Client: The target is a DUF2019 domain-containing protein from Hyphomicrobiales.

Target sequence: MTKRTRYQDAATSELVALFETITTEQCDASWCWQASRYNRLFGQMVAICDELKSRAGDQRLALLPLLQSENVQVRLMAAIQLLALAPDQARSALESVVASGYMPQVADARGMLRALDEGTYVSQ

Starting nanobody: QVQLQESGGGLVQAGGSLRLSCAASGSIFSINKMGWYRQAPGKEREFVAGIFSNGRTKYADSVKGRFTISRDNAKNTVYLQMNSLKPEDTAVYYCAVEVSIPVTSGYFGLLRKLYWGQGTQVTVSS

The two are predicted to dock like this:
Amino acid sequence: MTKRTRYQDAATSELVALFETITTEQCDASWCWQASRYNRLFGQMVAICDELKSRAGDQRLALLPLLQSENVQVRLMAAIQLLALAPDQARSALESVVASGYMPQVADARGMLRALDEGTYVSQ
Amino acid sequence: QVQLQESGGGLVQAGGSLRLSCAASGSIFSINKMGWYRQAPGKEREFVAGIFSNGRTKYADSVKGRFTISRDNAKNTVYLQMNSLKPEDTAVYYCAVEVSIPVTSGYFGLLRKLYWGQGTQVTVSS
């Protein structure tokens, strides 16, 4: 039994709210020196995105409003998940994270943009 | 892979100073935080000092006011200035660096991984 099984019954709006909560907690984990907590929250985010992706029309598109979140970790994680579906908007969101000055997220976003430009990351 | 190059350890008299350095190199996606731990003979490894990529610092109570951590983001290097050294500061000091690792199988995203240096001996004589 995995957490992914529990997400099958949730509405898309509930999964988007959970995504936002989980990625907000990742921001806190990063500030609190909690790498293990950060990685556990990453696993939960992936399970939510797996469920959204499996839904008709790839319902990760429901994450689009989160590209405007005040929380830079929420924007970063949503942008990564939306690269295949809304590449221009996702890339603009990554650039906005770079511009924010929040250093862990800035470095992550720069690394992602570099990987995209170099072709070492292919979005799905 | 990330390689850590530590330097600056040695023997010093009580009341003296040492400055430790640790440079991170290799294939680095991003660095989140850098820091120092230490391990005295017969004791568990303990946190000494850490610094976030945004400059926020944290210190163990036993070193506050005597040790200062800093970093040079352009060089991916962390420094530990150790002043007013005491014999109880004698230990092997380990650099620790937390980086982000892209996940390339299954789902794309970023995980955190902690790398350790091989350690540098600091000995404070009375």

Consultant: All structures and effects of swaps discussed here are computed predictions, not measurements.

Client: Does K to G at position 33 leave the binder's affinity intact?

Consultant: No, predicted affinity actually increases greatly, and this design becomes the current lead. The CDR1 lysine hydrogen-bonds to the backbone of target S30 and rests against target W33, which glycine only grazes. Binder F29 loses its contacts, but the binder's framework now engages target W33, with Y37 bonding to its backbone and F47 packing against it. Removing the side chain seems to let that tryptophan settle against the nanobody.

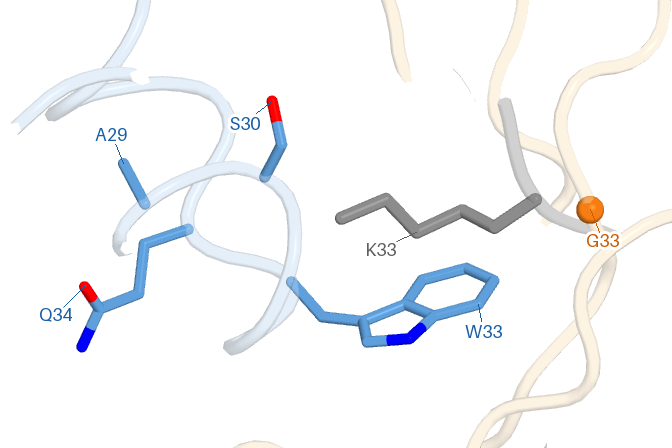
K to G at binder position 33, with the old side chain in gray, the new residue in orange and target A29, S30, W33 and Q34 in blue. These views use one predicted model apiece and draw its polar contacts as dashes; the discussion ignores those that don't recur across predictions.

Client: How would you classify M to Y at position 34 together with E to I at position 98?

Consultant: As affinity-reducing in the prediction, so neither is kept. Binder position 34 only brushes target W33 before and after, while isoleucine in CDR3 packs against it more than glutamate does. That added contact doesn't explain the loss, and the two swaps' effects can't be separated.

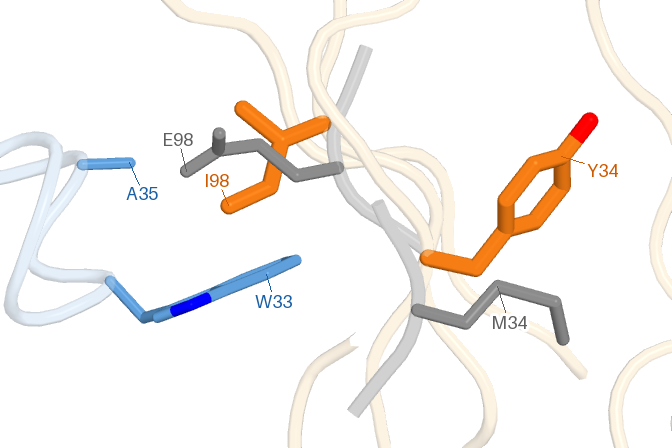
M to Y at binder position 34 and E to I at 98, with target W33 and A35.

Client: What is the impact of G to P at position 33 plus G to I at position 109?

Consultant: Modelled binding strength decreases sharply, and both glycines stay. Proline presses on target W33 and isoleucine on target F42, where the glycines hardly make contact. Meanwhile binder K58 loses target W33, and binder V103 loses target F42. The added bulk may displace useful neighbours, though either swap could be responsible.

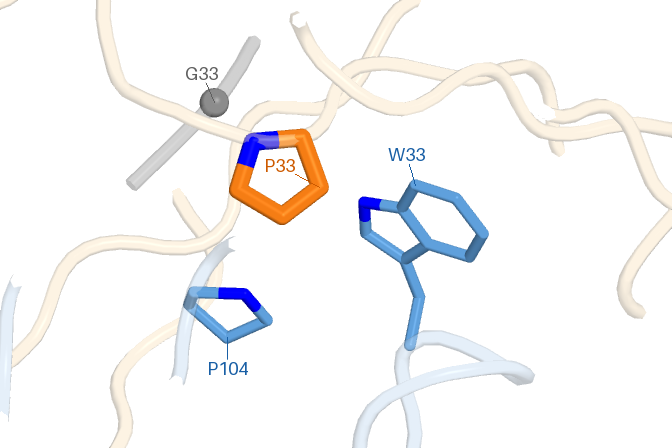
G to P at binder position 33, with target W33 and P104.

Client: Does K to N at position 58 raise, lower or preserve binding?

Consultant: It is predicted to preserve it, and the current lead is unchanged. This CDR2 lysine lies along target W31, C32 and W33. Asparagine keeps only W31 but adds a hydrogen bond to its backbone, perhaps an even trade.

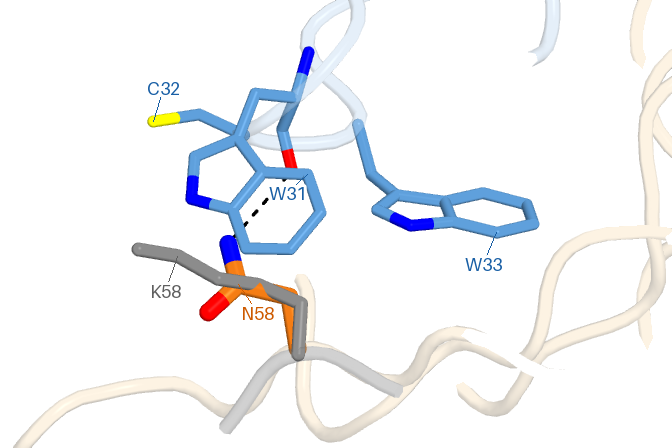
K to N at binder position 58, with target W31, C32 and W33.

Client: Does Y to A at position 107 leave affinity intact?

Consultant: Yes, expected affinity is about the same, though the swap isn't carried forward. The CDR3 tyrosine touches target V46 and hydrogen-bonds to target D50. Alanine retains only V46, while the backbone of binder F108 gains a bond to target Q81. The ring's contacts look dispensable or easily offset.

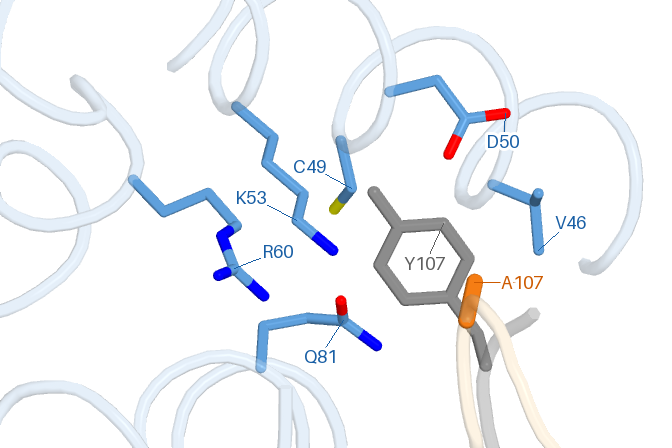
Y to A at binder position 107, with target residues including V46, D50 and Q81.

Client: How would you classify G to M at position 33?

Consultant: As reducing predicted affinity, so glycine stays. Methionine makes fuller contact with target W33, but binder Y37 loses its bond to that residue's backbone, and binder N54 its bond to the backbone of target G101. As with lysine, a side chain here appears to obstruct a better fit nearby.

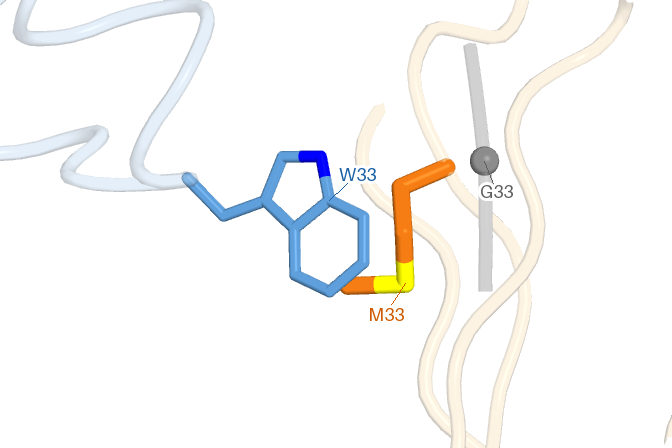
G to M at binder position 33, with target W33.

Client: What does G to N at position 106 do to binding strength?

Consultant: Computed binding strength is essentially unaffected, and the current lead stands. The CDR3 glycine skims target Q124, and asparagine finds no stable partner. Binder Y107 lets go of target D50, again suggesting that this pairing adds little.

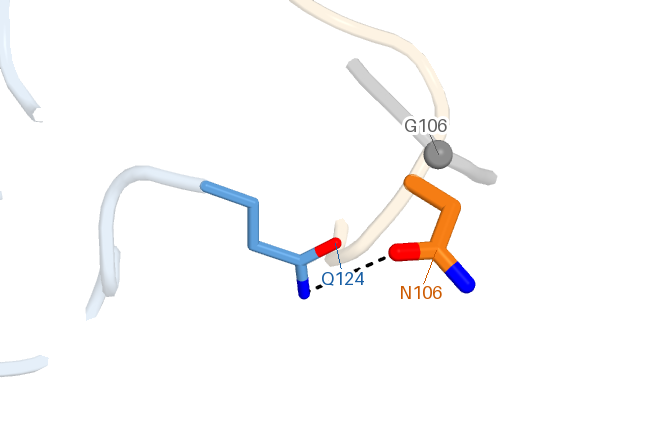
G to N at binder position 106, with target Q124.

Client: Does G to Y at position 50 raise, lower or preserve binding?

Consultant: It lowers predicted binding and is set aside. The CDR2 glycine scarcely meets target W33, whereas tyrosine packs against it and hydrogen-bonds to it. However, the bond from binder Y37 and the packing from binder K58 to that same residue disappear. Filling the space around this tryptophan apparently costs more than it gains.

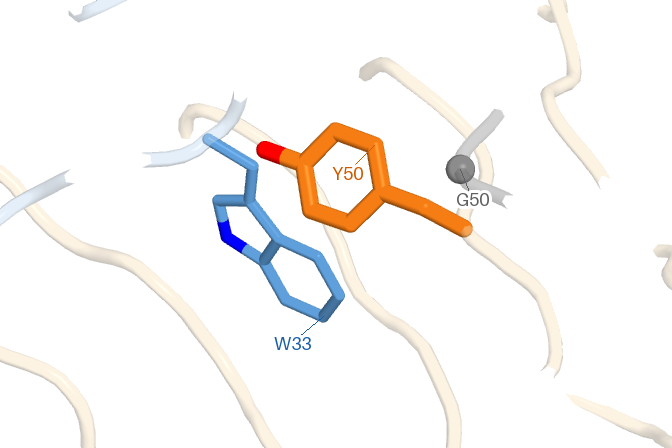
G to Y at binder position 50, with target W33.

Client: Does K to R at position 58 leave affinity intact?

Consultant: No, modelled affinity drops, so lysine remains. Arginine keeps the charge and the packing against target W31 and W33, bonds to the W31 backbone and loses target C32. Asparagine also loses C32 without penalty, so the contacts don't explain this result.

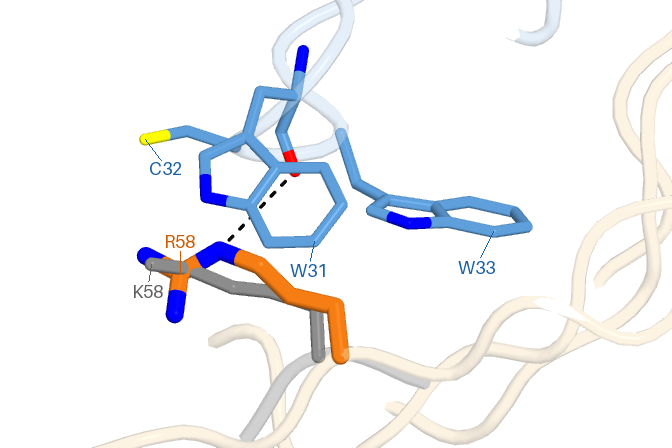
K to R at binder position 58, with target W31, C32 and W33.

Client: How would you classify R to V at position 112?

Consultant: As strongly affinity-reducing in the prediction, and it is not kept. Both residues at this CDR3 position sit against target A35 and Y38 and bond through their backbone to target N39. Valine, though, gives up the salt bridge to target D108, and binder F108 leaves target M112. A short, branched side chain seems unable to make up for arginine's reach and charge in this design.

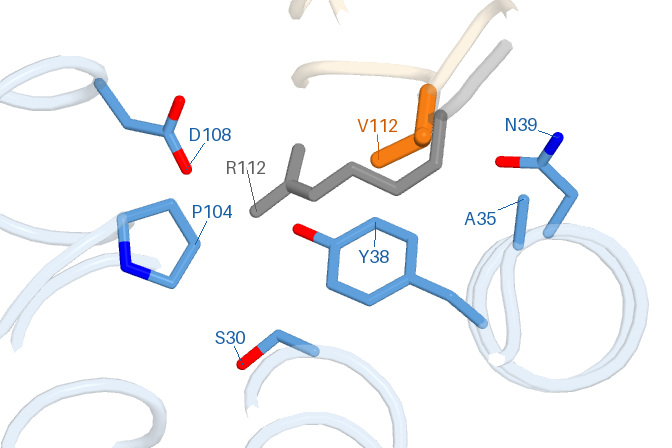
R to V at binder position 112, with target residues including A35, Y38, N39 and D108.

Client: What is the impact of L to S at position 110?

Consultant: Predicted binding strength increases, and this design, which also carries G33, becomes the current lead. The CDR3 leucine lies against target D108, while serine only lightly touches target Y38, F42 and D108. A small polar group is plausibly a better neighbour for a carboxylate than a greasy one that shields it from water.

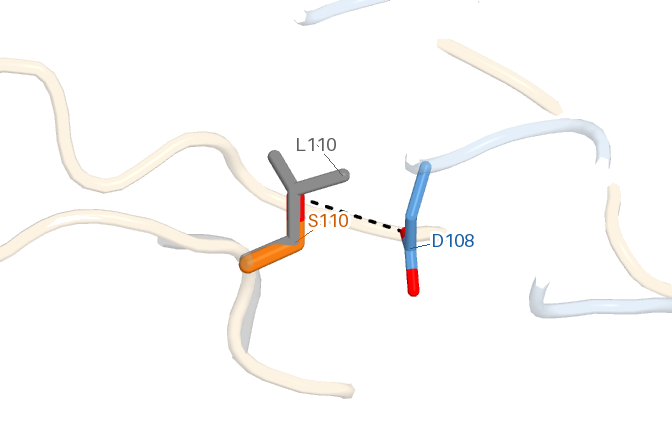
L to S at binder position 110, with target D108.

Client: Do F to R at position 108 and R to L at position 112 together raise, lower or preserve binding?

Consultant: They raise computed binding, and both join the current lead. In CDR3, phenylalanine 108 contacts target M112 and Y121. Its replacement, arginine, instead lies on target V46 and forms a salt bridge with target D50, while binder Y107 shifts from target V46 to Y121.

Leucine 112 loses the salt bridge to target D108 and a hydrogen bond to target Y38, but keeps the packing against target A35, Y38 and P104 and the backbone bond to target N39. The backbone of binder S110 now bonds to target D108. The old salt bridge thus appears replaceable, although neither swap can be credited alone.

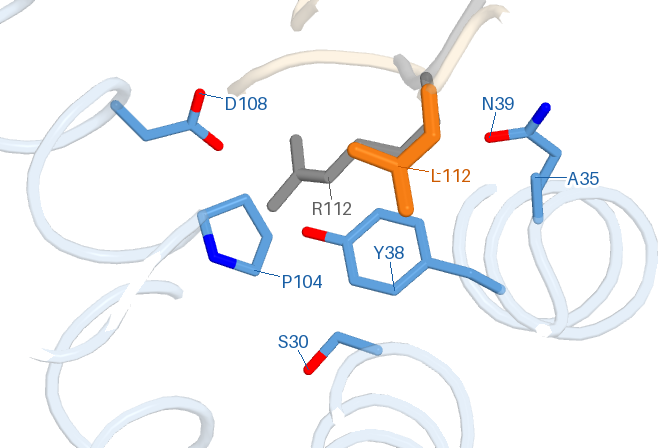
R to L at binder position 112, with target residues including A35, Y38, N39, P104 and D108.

Client: Does N to R at position 32 leave affinity intact?

Consultant: No, expected affinity drops, so asparagine stays. This CDR1 residue rests on target M103 and P104. Arginine gives up M103 while gaining a hydrogen bond to target S30 and a salt bridge to target D108. Binder S110 loses its bonds to that aspartate, so the new bridge may compete with an existing arrangement.

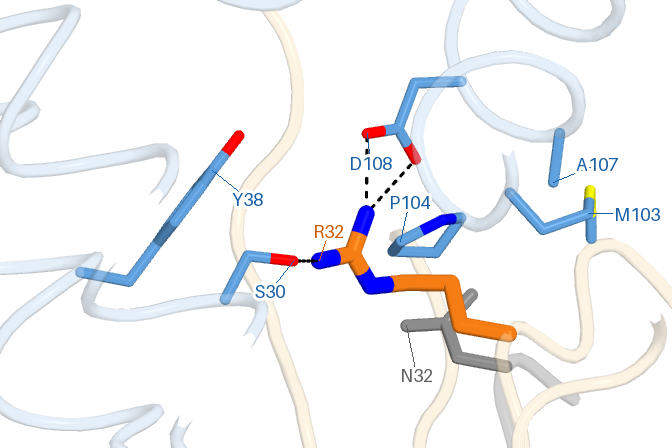
N to R at binder position 32, with target residues including S30, M103, P104 and D108.

Client: How would you classify N to S at position 32?

Consultant: As reducing modelled affinity, and the current lead holds. The shorter serine reaches target P104 but not M103. Arginine loses M103 too, which suggests that asparagine's contact with it matters.

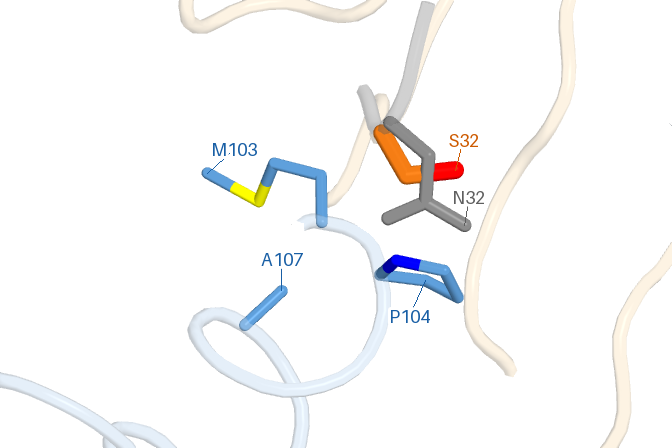
N to S at binder position 32, with target M103, P104 and A107.

Client: What does F to A at position 52 do to binding strength?

Consultant: Predicted binding strength decreases greatly, so phenylalanine is retained. Its ring in CDR2 spans target W31, W33 and M103, whereas alanine keeps just a faint touch on W33. The swap probably hollows out a hydrophobic cluster.

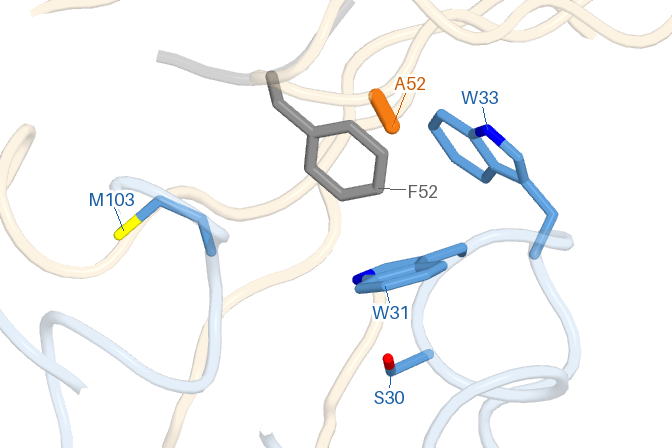
F to A at binder position 52, with target S30, W31, W33 and M103.

Client: Which design is best overall?

Consultant: The one combining K to G at position 33, F to R at 108, L to S at 110 and R to L at 112. It is predicted to bind far better than the starting nanobody, with a confidently modelled interface.

Final sequence: QVQLQESGGGLVQAGGSLRLSCAASGSIFSINGMGWYRQAPGKEREFVAGIFSNGRTKYADSVKGRFTISRDNAKNTVYLQMNSLKPEDTAVYYCAVEVSIPVTSGYRGSLLKLYWGQGTQVTVSS

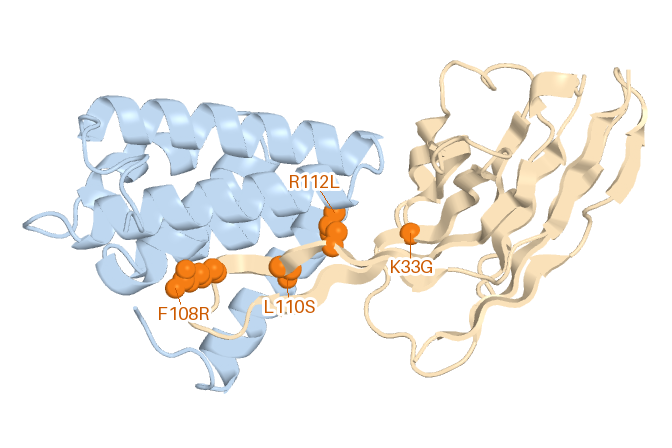
The final complex, with the target in pale blue, the binder in pale orange and side chains that differ from the start as orange spheres.

Client: What does this target want from a binder?

Consultant: The predictions favor room and aromatic company for target W33. On the binder, that means glycines at 33 and 50, a large ring such as F52, and framework Y37 and F47 alongside. Nearby, they favor binder N32 against target M103 and P104, and lysine or asparagine over arginine at binder position 58.

In CDR3, they favor a small polar residue at 110 beside target D108, and the pairing of arginine at 108, reaching target D50, with leucine at 112 against target A35, Y38 and P104. Binder positions 106 and 107 look tolerant, at least before that pairing is introduced.

They argue against adding bulk at binder position 33 or 50, stripping the ring from 52, or simply shortening 112 to valine. A new hydrogen bond or salt bridge should always be weighed against the neighbouring contacts it displaces.